Target, a bacterial VapC family toxin from a type II toxin-antitoxin system: MRILLDTHIVLWALADSPRLSARAREVLTDPANDCWVSSGSVWEIVIKVALGKHHLGFPLAQLEAAIAEAGFQSLDVTMRHALAVEYVKTPHADPFDRLLLAQCEVETLRLLTTDKSLSQLHVALAC

Starting binder, a nanobody of 119 residues: QVQLVESGGGLVQAGGTLKLSCAASGSTSSIFLMAWYRQAPGKQRELVASIILGRIISYADSVKGRFTISKDNAENTLYLRMNSLKPEDTAVYYCKARSNIGGTNYSYWGQGTQVTVSS

Backbone model:
């Protein structure tokens, strides 16, 4: 299955956080799954670190390498992805979540998320 | 290129214990995931346990509480400690590794080791 990771899932997986649920661990560790990280999530992480709202536990400059070492594939945000945000049916979601949903639609991915408001969507994999 | 060699299989009585090993060689620094699979006669190969980054672990429901996966990063060796073995655990056990090289994921399989659990 081709899976796009929610920004929190990325952070928790890289840190081996206890916040990472048993379901999320099953999805991430299933060798049949290909897991992707959006550059939009990377940008969200950069913002949160700059605002003092998150501690990575390692230098931010190492984030791209840490993502690759975890076997997560990188997904760039394209013009097509940005325009597709207009058609996301959950206008209340924050801009980063709406971008991830748009990328899932364009790239045919399932979104792994803990957000209850998003997990009701058929594109979402609740964890 | 990664090569995987399983060992530690054998014949054991029900309730017994075995420890499987999978030695990885070659380009091992790029390995991000290792897993154990098994294939019983006439059945499809099934995932038993997996580990990412040497620490994020999951198990199949049928083996939870009985089997323990671990990895020795210094030796590049994956282990499966199997306790309370049952006849239904009889299978060929395979090691799998996935690596990331230049943003591309690759998969590698070992040749397998036979585990036979007698009643």
């Amino acid at each position: 299955m081709r899976i796009l990771l929610d920004t929190h899932i990325v952070l928790w997986a890289l840190a081996d956080s206890p916040r990472l649920s048993a379901r999320a661990r099953e999805v991430l560790t299933d060798p049949a799954n290909d897991c992707w990280v959006s550059s939009g999530s990377v940008w969200e992480i950069v913002i949160k670190v700059a605002l003092g709202k998150h501690h990575l536990g390692f230098p931010l400059a190492q984030l791209e390498a840490a993502i690759a070492e975890a076997g997560f594939q990188s997904l760039d945000v394209t013009m097509r992805h940005a325009l597709a945000v207009e058609y996301v049916k959950t206008p209340h979601a924050d801009p980063f979540d709406r971008l991830l949903l748009a990328q899932c639609e364009v790239e045919t991915l399932r979104l792994l998320t803990t957000d209850k408001s998003l997990s009701q969507l058929h594109v979402a994999l609740a964890c | 290129q990664v090569q995987l060699v399983e060992s530690g299989g054998g014949l054991v009585q029900a309730g017994g214990t075995l420890k499987l090993s999978c030695a990885a060689s070659g380009s091992t620094s790029s390995i991000f995931l290792m897993a154990w699979y098994r294939q019983a006669p006439g059945k499809q190969r099934e995932l038993v346990a997996s580990i990412i980054l040497g620490r994020i672990i999951s198990y199949a429901d049928s083996v939870k509480g009985r089997f323990t996966i671990s990895k020795d990063n210094a030796e590049n060796t994956l282990y499966l400690r199997m306790n309370s073995l049952k006849p239904e655990d009889t299978a060929v056990y395979y090691c799998k590794a996935r690596s990331n090289i230049g943003g591309t994921n690759y998969s590698y399989w070992g040749q397998g080791t036979q585990v036979t659990v007698s009643s």

The site comprised the target's helical residues A13, L14, A15, A22, R25, E26, L28, T29, E69 and A70, strand residues N33, D34, C35 and Q73, and loop residues D16, L20, D30, P31, A32, G71 and F72. Numbering is sequential along each chain rather than by an antibody scheme, and all replacements were in the binder. Every structure and binding change here was computed, not measured. The starting design, which had no reliable modelled pose, was the first lead.

Round 1 made the replacement F32->Y in CDR1, which was predicted to reduce binding. It added a hydroxyl to an aromatic ring, but neither version docked convincingly, so contacts could not explain the loss.

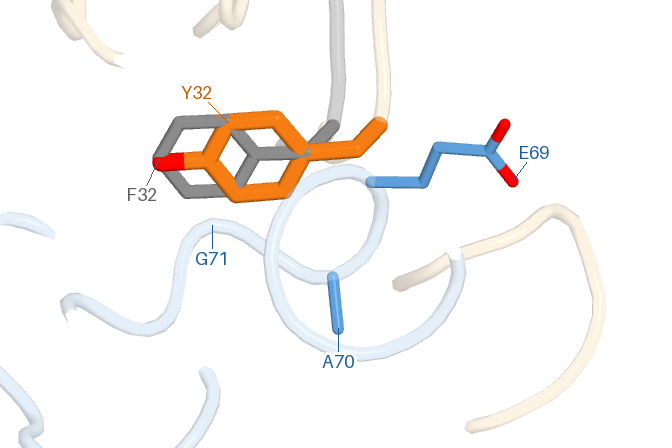
F32->Y near target E69, A70 and G71, with the old side chain gray, the new one orange and target residues blue. Here and below, any dashes link polar atoms that lie close in one sampled model; a bond that most other predictions lack is treated as absent in the text.

Round 2 combined L33->D in CDR1 with R98->E in CDR3, giving a weaker predicted binder than the current lead. Two acids displaced a hydrophobic and a basic side chain. With the pose still uncertain, the cause remained open.

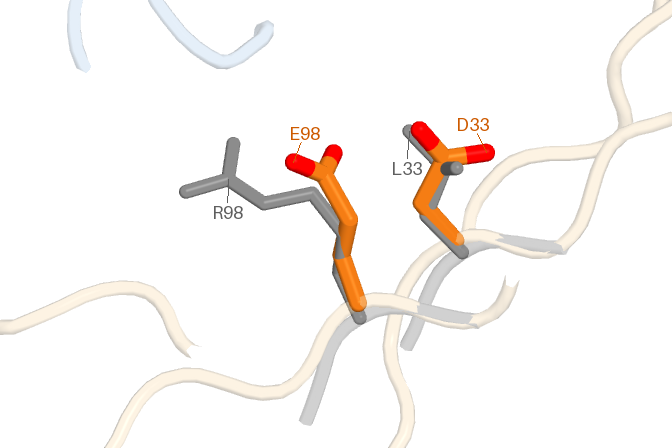
L33->D and R98->E, with the old binder laid onto the new pose and no target residue close enough to draw.

In round 3, after L53->S and I56->L in CDR2, modelled binding improved greatly, and a credible pose appeared. S53 hydrogen-bonded to the backbone of target E69, while L56 packed against target R25, L28 and T29. A small hydroxyl can suit an exposed backbone, and leucine, branching farther out than isoleucine, may have fitted the helical surface better. Neither was tested alone, and both entered the current lead.

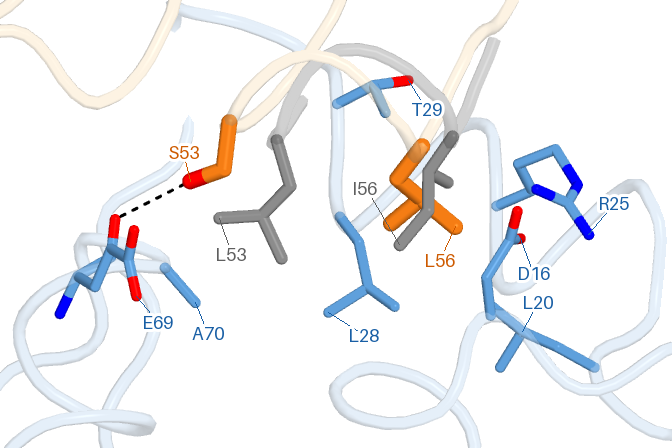
L53->S and I56->L with target D16, L20, R25, L28, T29, E69 and A70.

Round 4, N100->R in CDR3, probably made a better binder, according to the prediction. The asparagine had made no lasting contact. The longer arginine hydrogen-bonded to the backbone of target G71 and lay against G71 and Q73. That reach apparently outweighed the loss of binder F32's contact with target A70, and R100 was kept.

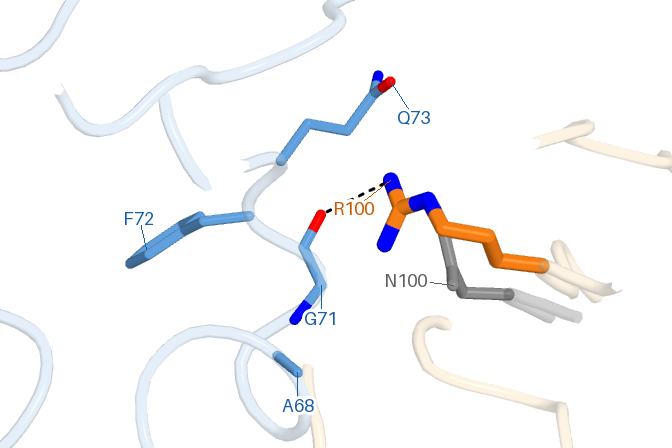
N100->R with target A68, G71, F72 and Q73.

Round 5 tested L33->Y and brought a large loss in predicted affinity. The leucine had rested on target T29 and P31, and with tyrosine the complex could no longer be placed reliably. A long, rigid ring was probably too bulky for that space.

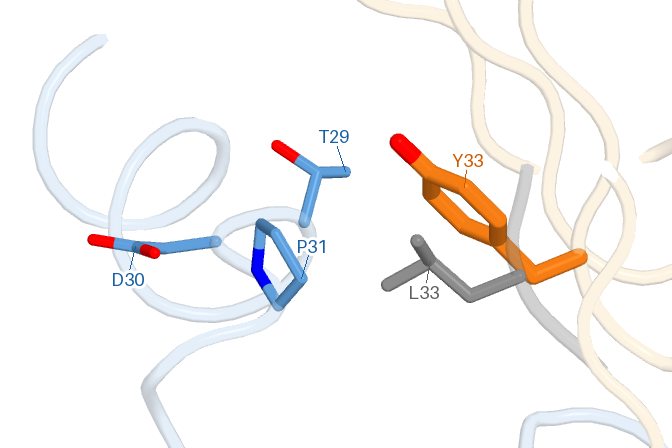
L33->Y with target T29, D30 and P31.

The round 6 variant, F32->W with S53->I, showed poorer computed binding. W32 kept the contact with target G71 and added A70, but I53, lacking a hydroxyl, lost the bond to the E69 backbone. Elsewhere, binder R55 gained a salt bridge with target E69, while binder R98 and N105 lost hydrogen bonds to target N33 and D34, respectively. The added contacts seemingly did not repay the lost ones.

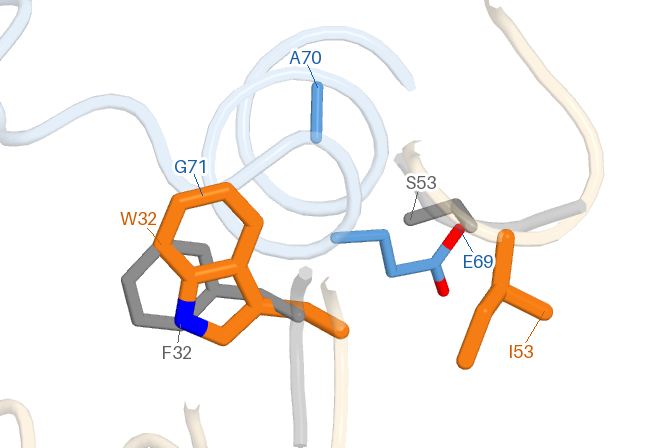
F32->W and S53->I with target E69, A70 and G71.

Round 7 paired R98->Y with G103->L in CDR3, and the pair sharply reduced predicted binding, leaving no dependable pose. R98 had packed on target P31, hydrogen-bonded to the P31 and N33 backbone, and formed a salt bridge with D34. Tyrosine could not supply that charge. G103 had only grazed target Q73, but losing glycine's flexibility may also have mattered.

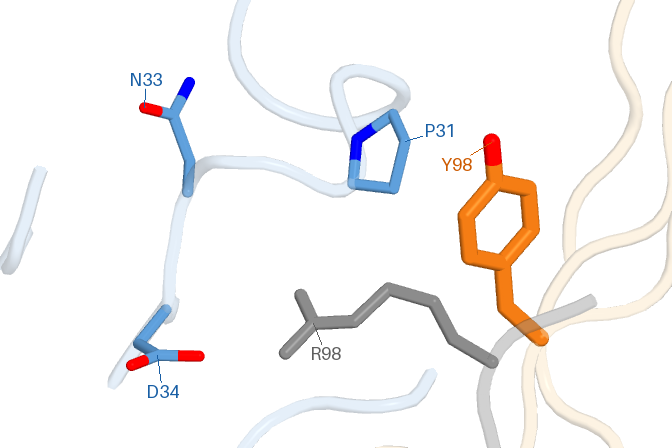
R98->Y with target P31, N33 and D34.

Round 8, L33->F with S50->T in CDR2, yielded a much weaker binder in the model, and the docking became uncertain. L33 had covered target T29 and P31, and S50 had touched T29 and hydrogen-bonded to its backbone. Both replacements added bulk around T29, suggesting crowding, as in round 5.

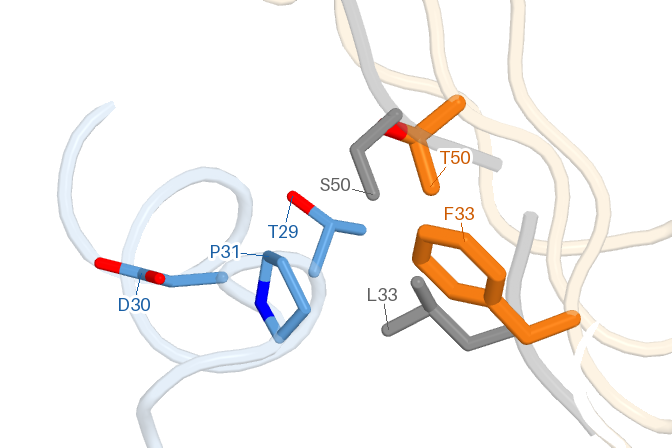
L33->F and S50->T with target T29, D30 and P31.

In round 9, after S53->L and L56->I, expected binding deteriorated severely. This reversed round 3, and the convincing pose vanished, along with S53's bond to target E69 and L56's packing on target A13 and L28. R100 evidently could not compensate.

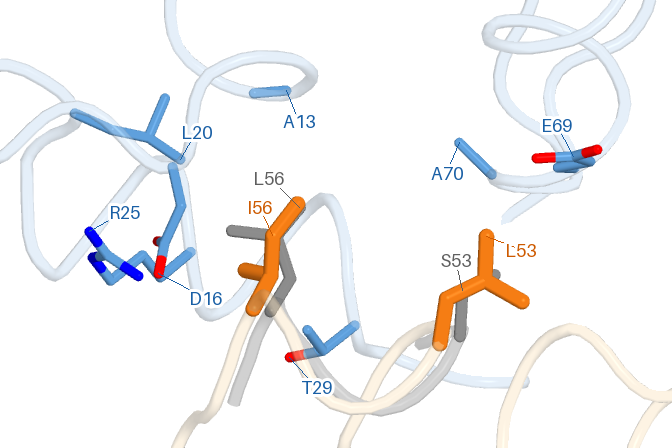
S53->L and L56->I with target A13, D16, L20, R25, T29, E69 and A70.

Round 10 joined S53->F with R98->L and was modelled as a far worse binder, with no trustworthy pose. Neither hydrophobic side chain could reproduce the polar links of S53 to target E69 or of R98 to target P31, N33 and D34. Their shares of the loss could not be separated.

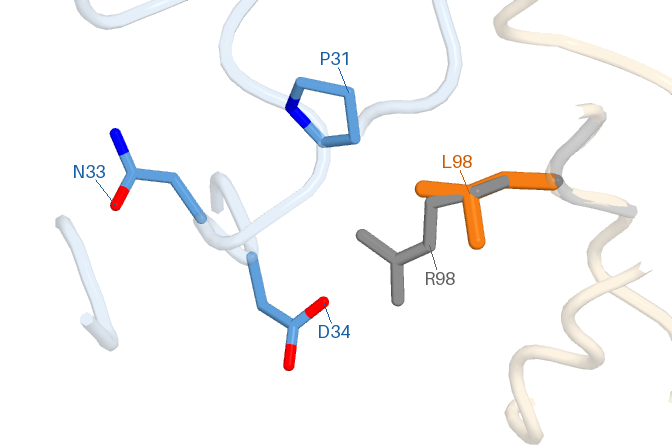
R98->L with target P31, N33 and D34, the variant laid onto the earlier design's pose.

Round 11 introduced S50->G and I57->K in CDR2, for a gain in predicted affinity. G50 gave up the serine's hydrogen bond and only brushed target T29, while K57, like the isoleucine, scarcely met target R25 and T29. Binder A35 now reached target P31 and binder S58 reached R25, although binder R55 lost a backbone bond to target L14. Removing a side chain may have let the surfaces settle closer, but the direct contacts explained little. Both replacements joined the current lead.

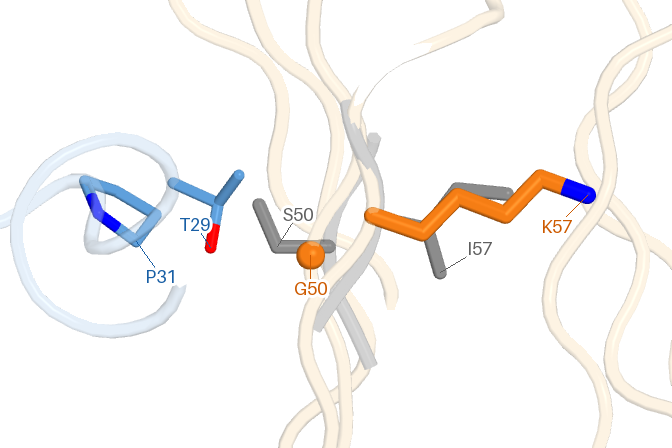
S50->G and I57->K with target T29 and P31.

The round 12 variant, L56->F with N105->H in CDR3, showed much poorer predicted binding and no settled pose. L56 had nestled against target A13, L20 and R25, and N105 had hydrogen-bonded to target D34. Either ring could have upset a fit suited to a smaller side chain.

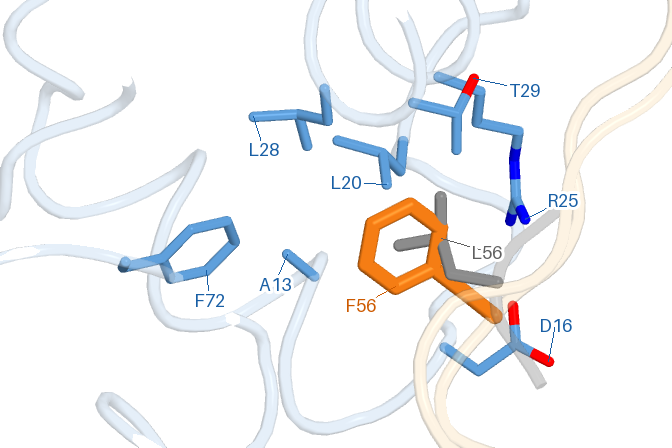
L56->F with target A13, D16, L20, R25, L28, T29 and F72.

Round 13 made S107->D in CDR3, which greatly reduced computed binding. Neither residue held a contact with the target. Yet binder R98 lost its salt bridge with target D34, binder R100 took it up, and binder A35 and L47 came away from target P31. The new negative charge may have disturbed the loop's arginines, an indirect effect on the interface.

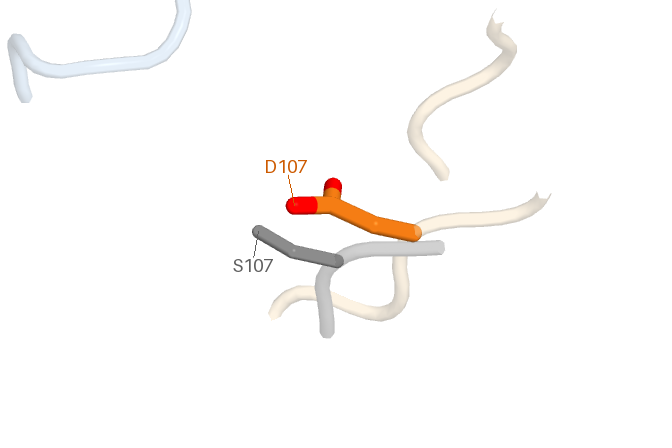
S107->D, with no target residue close enough to draw.

Round 14, I52->R with S53->R in CDR2, produced a stronger predicted binder. I52 had packed on target T29 and F72. R52 kept the F72 contact and hydrogen-bonded to the backbone of L28 and A70. R53 preserved the bond to the target E69 backbone and added packing on E69 and A70, while binder L56 lost touch with target R25. Arginine offers a long stem for packing and a tip that donates hydrogen bonds to carbonyls, which plausibly suited both positions. Both were carried forward.

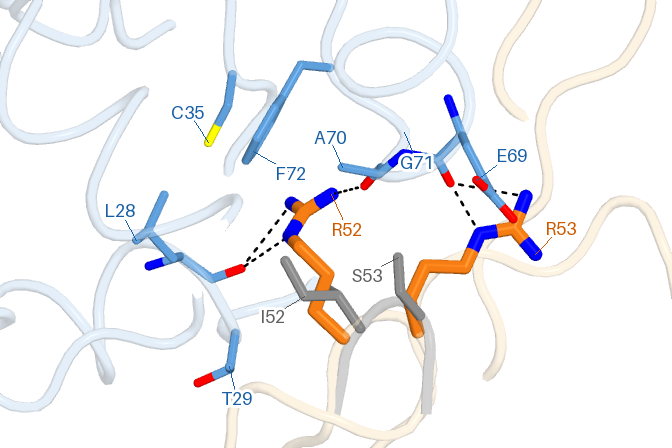
I52->R and S53->R with target L28, T29, C35, E69, A70, G71 and F72.

In round 15, after R53->L and L56->I, modelled binding remained comparable, and the current lead stayed. L53 lost the bond to target E69 but still touched A70, as binder F32 now did too. I56 kept target A13 and L20, exchanging D16 and L28 for R25 and T29. The same two residues had been very costly in round 9, so the intervening replacements, perhaps R52 especially, seemed to make these positions more tolerant.

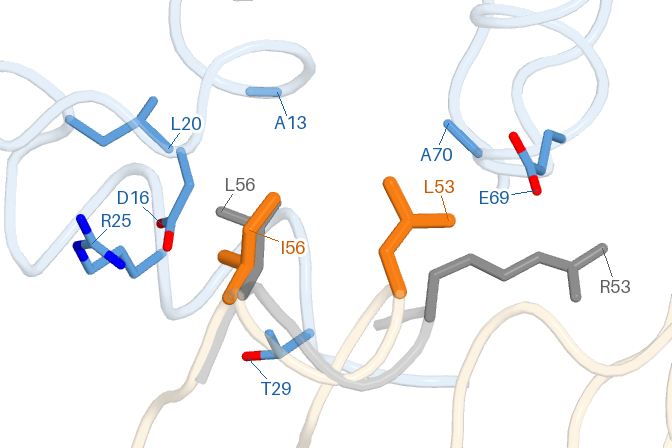
R53->L and L56->I with target A13, D16, L20, R25, T29, E69 and A70.

The best design was therefore that of round 14, carrying S50->G, I52->R, L53->R, I56->L, I57->K and N100->R. It had a confidently modelled interface and far better predicted binding than the start.

Final sequence: QVQLVESGGGLVQAGGTLKLSCAASGSTSSIFLMAWYRQAPGKQRELVAGIRRGRLKSYADSVKGRFTISKDNAENTLYLRMNSLKPEDTAVYYCKARSRIGGTNYSYWGQGTQVTVSS

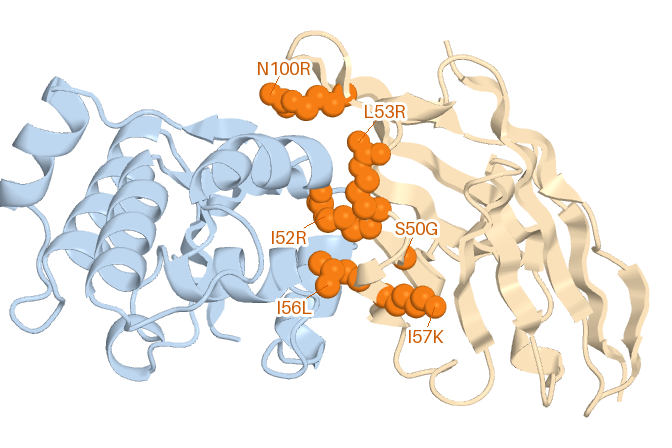
The final complex, with the target pale blue, the binder pale orange and side chains differing from the start as orange spheres.

Overall, the predictions favored a close fit around target T29 and P31, with leucine at binder 33, little bulk at 50, and A35, Y37 and L47 also resting on P31. They favored long hydrogen-bond donors at binder 52 and 53 for the backbone of target L28, E69 and A70, and an aliphatic residue at 56 for the patch around target A13 and L20, although 53 and 56 became more forgiving in the improved setting. In CDR3, they favored R98 and N105 facing target D34, and R100 reaching Q73. The clearest things to avoid were tyrosine at 33 and aspartate at 107, each costly alone. With less certainty, since these came in pairs, the predictions also argued against other added bulk near target T29, an aromatic ring at binder 56, and removing the arginine at 98.